# Mutations in a minibinder against an N-terminal E2 ubiquitin-conjugating enzyme

Target, a eukaryotic N-terminal E2 ubiquitin-conjugating enzyme (possibly a single domain): TVFCSFDYVFLMIWIVDMEGASGTLYEGEKFQLLFKFSSRYPFDSPQVMFTGDNIPVHPHVYSNGHICLSILTEDWSPALSVQSVCLSIISMLSSCKEKRRPPDNSFYVRTCNKNPKKTKWWYHDDTC

Starting binder, 64 residues: NARAIEFYRGLGVPVRQLSKGEIIARVSLSDSKKMERMERFLIELFAEIRAEEEEEEEEEEGNQ

Here is the predicted structure of the unmutated complex.
């Protein structure tokens, strides 16, 4: 029998289906969120991003699905649930007045593939 | 790993194993009761894994 050294790396991934709220720019759109949980969840935040065929166009959502939202990083709390995170993301989408990508989208997508966990969630200088 | 798969399938959650130790499940936000049960189980499972890891680290660090 193989002991804990073989099974100590455990990863749980959830795909959460959700819809844009009625009366918003995203009404009728269906989205998928990917949650990747570490073994320290809920003390560490999950990795959360949009995935699938429809990644919403929003000033805080990058074209690769990464989301700029503080509760996913510096404002994470163990009291938050997956449902509350999903509802916060829907609220972020619902407040949108104009569908556009973040101004640094091309730079972010090119550079974050190297350091996804170290990427800050605010807008940055467009210099590469 | 088998335990997580059996639990989620018992709830009616589509789940499959991608590799040893990697499991993927799918749920709708509209099914909040199912999502709550999935999360509660996950938190308890991770607590068990962390406790087991701490026991192993203490055994290996006995030369402090």
């Amino acid at each position: 029998t193989v002991f804990c050294s073989f099974d100590y790396v455990f990863l749980m991934i959830w795909i959460v289906d959700m819809e844009g709220a009625s009366g918003t720019l995203y009404e009728g759109e269906k989205f998928q969120l990917l949650f990747k949980f570490s073994s320290r969840y809920p003390f560490d935040s999950p990795q959360v991003m949009f995935t699938g065929d429809n990644i919403p166009v929003h000033p805080h959502v990058y074209s690769n699905g990464h989301i700029c939202l503080s509760i996913l990083t510096e404002d994470w709390s163990p009291a938050l649930s997956v449902q509350s995170v999903c509802l916060s993301i829907i609220s972020m989408l619902s407040s949108c007045k104009e569908k556009r990508r973040p101004p640094d989208n091309s730079f972010y997508v090119r550079t974050c593939n190297k350091n996804p966990k170290k990427t800050k969630w605010w807008y940055h200088d467009d210099t590469c | 790993n088998a335990r997580a798969i059996e639990f989620y399938r018992g709830l009616g959650v589509p789940v499959r194993q991608l590799s040893k130790g990697e499991i993927i499940a799918r749920v709708s936000l509209s099914d909040s009761k199912k999502m709550e049960r999935m999360e509660r189980f996950l938190i308890e499972l991770f607590a068990e894994i962390r406790a087991e890891e701490e026991e192993e680290e203490e055994e290996e660090e006995g030369n402090q």

The site was a target strand and the largely hydrophobic surface beside it. In the starting model, binder strand 2 paired with target L11 through D17, while binder helix 2 lay across target F10, M12, W14, F37, Y41 and V82. All structures and outcomes here came from computation, and no affinity was measured. Each candidate was made from the current lead, initially the starting binder, and compared with it.

1. G21A/E39D changed a strand glycine that paired with target L11 and a helix 2 glutamate that hydrogen-bonded to target Y41 and the V82 backbone. Predicted binding was essentially unchanged, and neither mutation was kept. D39 lost contact with target S81, but the hydrogen bonds survived at both positions, suggesting that a shorter carboxylate could serve.

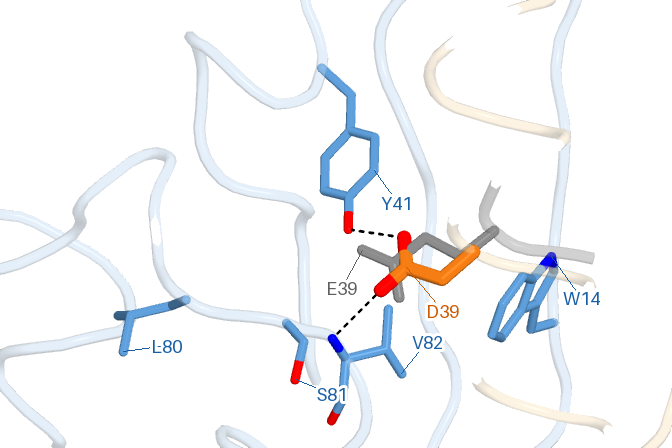
E39D near target Y41, S81 and V82, with the old side chain gray, the new one orange and target residues blue. Here and below, any dashes link polar atoms that lie close in one sampled model; some don't hold up in repeat predictions, and the text doesn't count them.

2. E22R/V27F altered strand 2, where E22 rested against target L11 and V27 paired with target I15 and I13's downstream partner on that strand, D17. Predicted affinity fell sharply. The binder could not be placed reliably, so no contacts explained the loss, and neither mutation could be singled out.

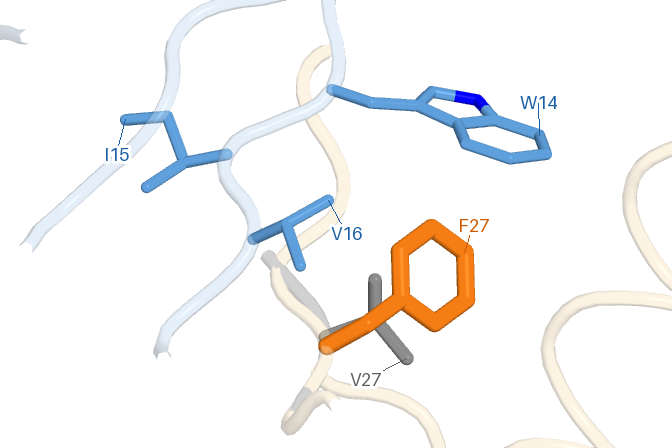
V27F beside target W14, I15 and V16.

3. M38I replaced a helix 2 methionine that lay against target W14. The candidate was expected to be a weaker binder. I38 still touched W14, so the contacts gave no explanation, though a β-branched side chain may have suited the helix or the indole surface less well than flexible methionine.

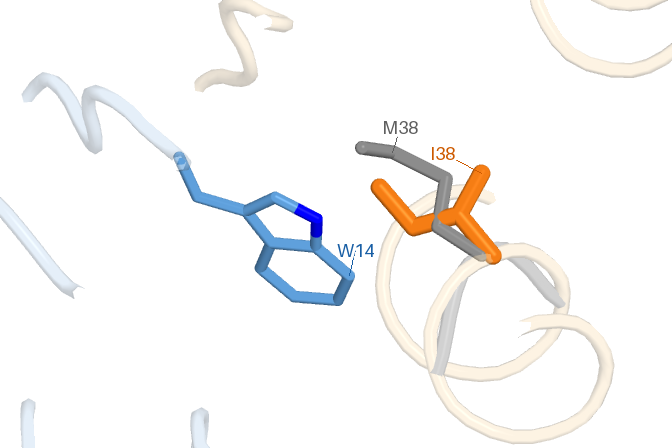
M38I next to target W14.

4. K20E reversed the charge of a binder loop residue that only grazed target F6. Predicted affinity stayed about level, and the current lead stood. E20 made no lasting contact and binder R50 left target F43; apparently neither change mattered much.

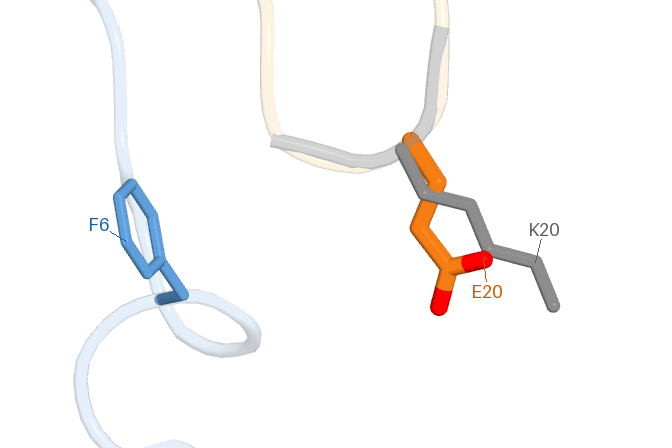
K20E with target F6.

5. L45W enlarged a helix 2 residue that sat against target F10. Predicted binding was improved, and this candidate became the current lead. W45 lay on target M12, binder Y8 gained a hydrogen bond to target W14, and binder L42 reached target Y41. The indole probably covered the hydrophobic surface better, outweighing the loss of binder G21's pairing with target L11 and of contacts from binder I23 and E39 to target F10 and V82, respectively.

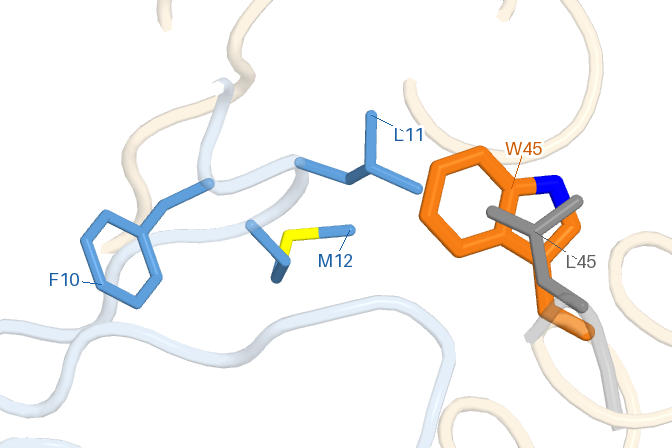
L45W among target F10, L11 and M12.

6. E36I/E39V made two helix 2 glutamates hydrophobic. E36 had only brushed target Q83, whereas E39 had hydrogen-bonded to target Y41 and the V82 backbone. Predicted binding was reduced. I36 remained peripheral, and V39 touched target W14 and V82 but could not supply those hydrogen bonds, a likely source of the loss.

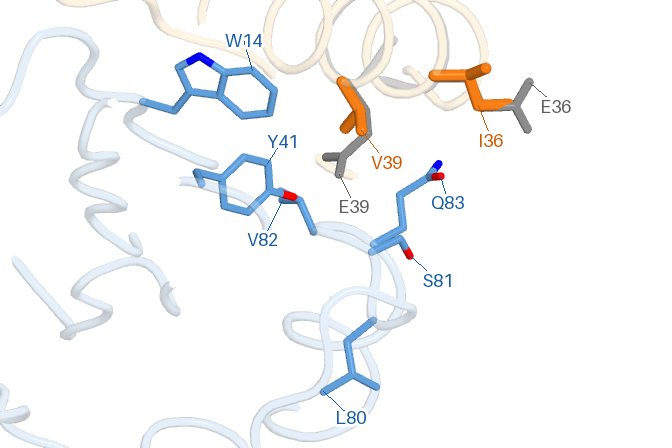
E36I/E39V near target W14, Y41, V82 and Q83.

7. I23W/E53I changed a strand residue that paired with target L11 and I13 and touched M12, along with a helix residue that skimmed target F6. There was no appreciable change in predicted binding, and the pair was not retained. W23 preserved the strand contacts, while I53 found no steady partner. Position 23 seemed to contribute largely through its backbone.

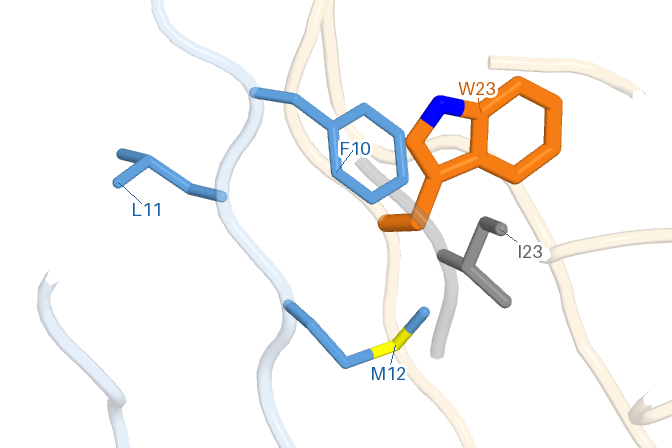
I23W alongside target F10, L11 and M12.

8. E39V alone removed the carboxylate that bonded to target Y41 and the V82 backbone. Predicted affinity fell. As in candidate 6, valine touched target W14 and V82, and here the loss occurred without E36I. Together with the tolerated aspartate in candidate 1, this suggested that the position needed a hydrogen-bond acceptor more than extra hydrophobic contact.

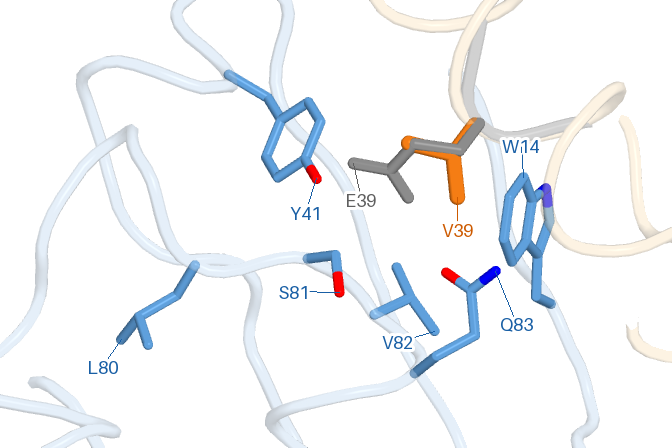
E39V with target W14, Y41, S81 and V82.

9. L18I/F46R changed a strand 1 leucine that grazed target I13 and a helix 2 phenylalanine nestled among target L11, F37, S38, S39 and Y41. Predicted binding was about the same, leaving the current lead in place. I18 stayed marginal, R46 hydrogen-bonded to the backbone of target F10, F37 and S38, and binder G21 paired with target L11 again. These polar contacts may have offset the lost aromatic packing.

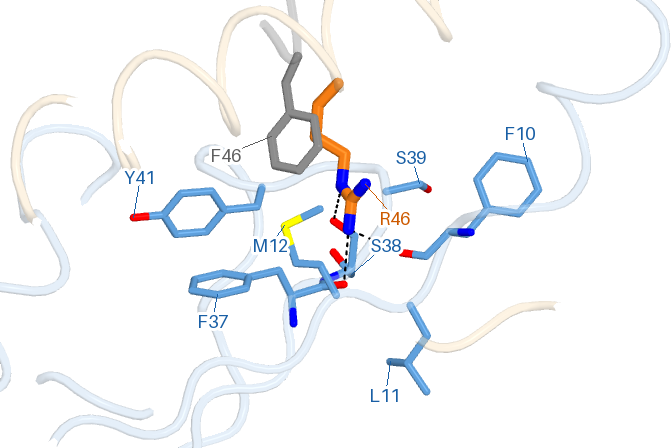
F46R amid target F10, F37, S38, S39 and Y41.

10. E22D shortened a strand 2 side chain that lightly touched target F10 and L11. A weaker binder was predicted. D22 made similarly faint contacts and also brushed target I13, which did not account for the result. Aspartate's low preference for β-strands was one possible cause.

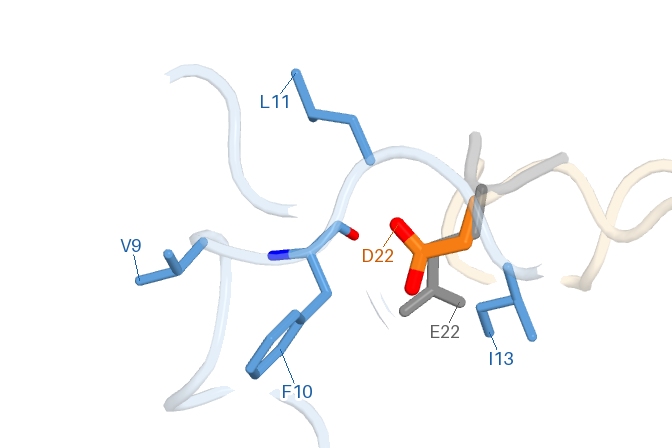
E22D near target F10, L11 and I13.

11. M35Q/I43F replaced two hydrophobic helix 2 residues, M35 against target V16, V82 and Q83, and I43 against target Y41 and P42. Predicted binding was greatly reduced, and the model gave no dependable arrangement of the complex. Burying a polar amide or crowding the target loop with a ring could have been responsible, but the mutations were not tested separately.

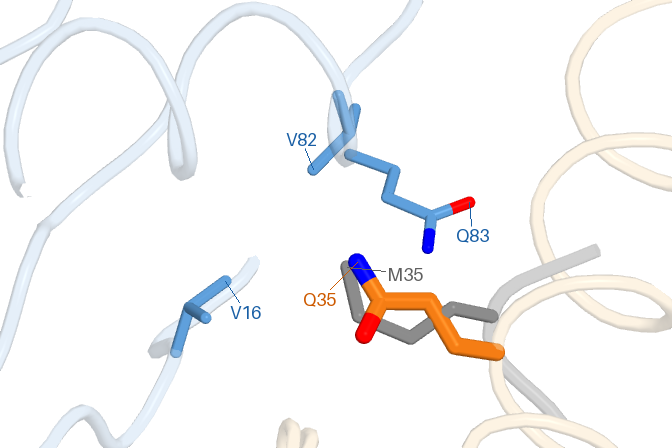
M35Q beside target V16, V82 and Q83.

12. E22S/G62L changed the strand glutamate that skimmed target F10 and L11, and a glycine near the binder's C terminus with no stable contact. Predicted affinity rose, and both mutations joined L45W in the current lead. S22 hydrogen-bonded to the target F10 backbone, while L62 remained unengaged. Binder E39 regained its packing against target V82, and binder Y8 lost its bond to target W14. The serine's hydrogen bond was a plausible cause, although its effect was not isolated.

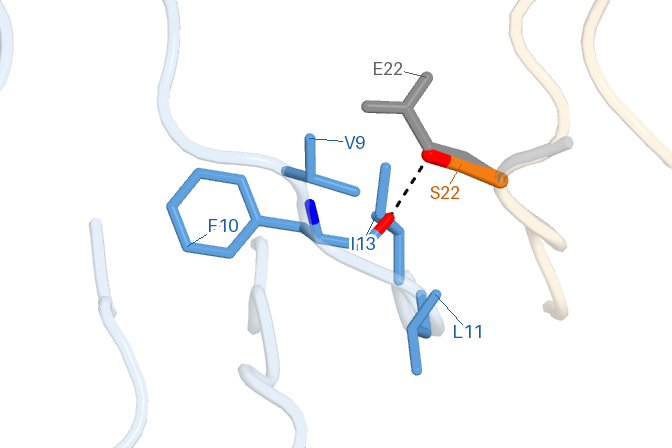
E22S with target V9, F10, L11 and I13.

13. F46L/N63H replaced the ring that contacted target L11, F37, S38, S39 and Y41, plus a C-terminal asparagine without a regular partner. The candidate was expected to be a stronger binder and became the current lead. L46 retained target L11, S38 and Y41, H63 made no steady contact, and binder E39 stopped packing against target Y41. No added contact explained the gain; leucine may have fitted more easily, or H63 may have acted indirectly.

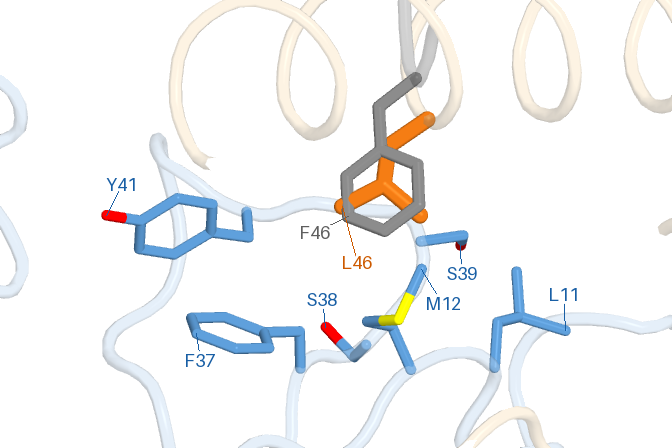
F46L among target L11, F37, S38 and Y41.

14. R26I/S28Y altered strand 2, where R26 lay over target I15 and formed a salt bridge with target D17, which S28 only brushed. Predicted affinity fell. I26 kept the I15 contact, Y28 leaned on D17, and binder V27 reached target V16. The added packing probably failed to compensate for the lost salt bridge, though the tyrosine could have carried its own cost.

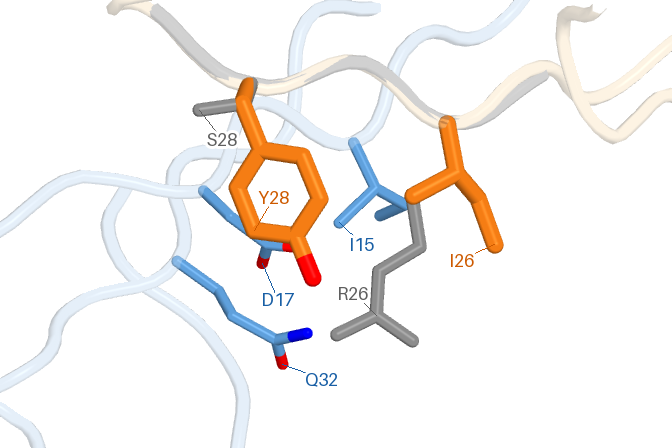
R26I/S28Y near target I15, D17 and Q32.

15. V27W/L29Y introduced two aromatics. V27 had paired with target I15 and D17, while L29, in the following loop, had bonded to the D17 backbone and touched target M18, C86 and I90. Predicted affinity dropped steeply. Those contacts persisted and W27 added target W14 and V16, while binder M35 lost target V16 and gained Q83. The contacts did not clearly explain so large a loss, but the added bulk may have displaced M35.

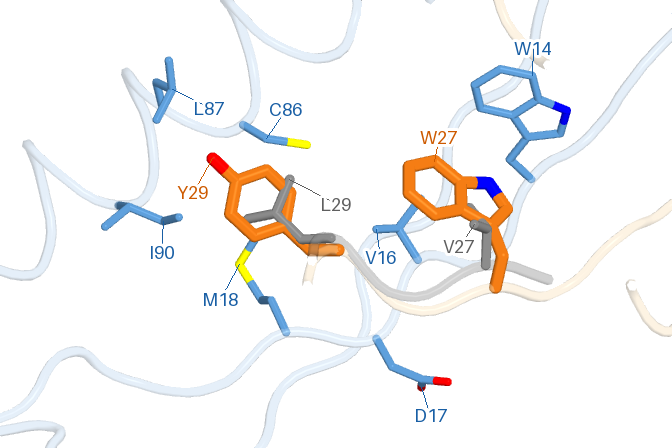
V27W/L29Y with target W14, V16, M18, C86 and I90.

16. I43L/E53I changed helix 2, where I43 rested on target Y41 and P42, and E53 sat near the similarly charged target D7. Predicted binding was effectively unchanged, so the current lead was kept. L43 held the same partners, I53 grazed target S39, and binder R50 lost contact with target R40. Leucine appeared to be an adequate substitute, and removing the possible repulsion brought no evident benefit in this pair.

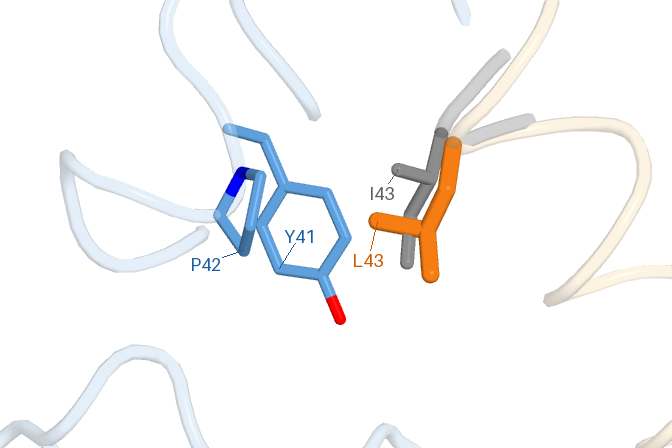
I43L beside target Y41 and P42.

The best design was candidate 13, which carried E22S/L45W/F46L/G62L/N63H. Its predicted binding was greatly improved over the start, and its interface was modelled with confidence.

Final binder: NARAIEFYRGLGVPVRQLSKGSIIARVSLSDSKKMERMERFLIEWLAEIRAEEEEEEEEEELHQ

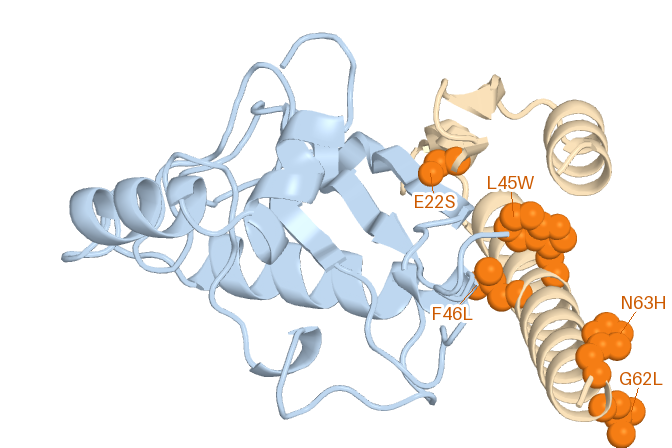
The whole final complex, with the target pale blue, the binder pale orange and side chains that differ from the start as orange spheres.

The predictions favored a binder that extended the target's sheet, with the backbone of binder I23, A25, V27 and L29 pairing along target L11 through D17. On this strand they favored serine at 22, bonding to the target F10 backbone, and arginine at 26, opposite target D17, although both preferences came from paired mutations.

On helix 2, the predictions favored methionines at 35 and 38, aliphatic residues at 42, 43 and 46, and tryptophan at 45 over target L11 and M12. L45W was the only gain traced to a single mutation. Within this hydrophobic face, binder position 39 did best with a carboxylate reaching target Y41 and the V82 backbone. Binder R50 also bonded to the target backbone at S39 and Y41, but was never varied.

The predictions argued against E22D, M38I and E39V individually, and against R26I/S28Y and M35Q/I43F as pairs. Both candidates with a large aromatic at binder position 27 were expected to be much weaker binders, so a compact side chain was the safer choice there, though each also carried a second mutation.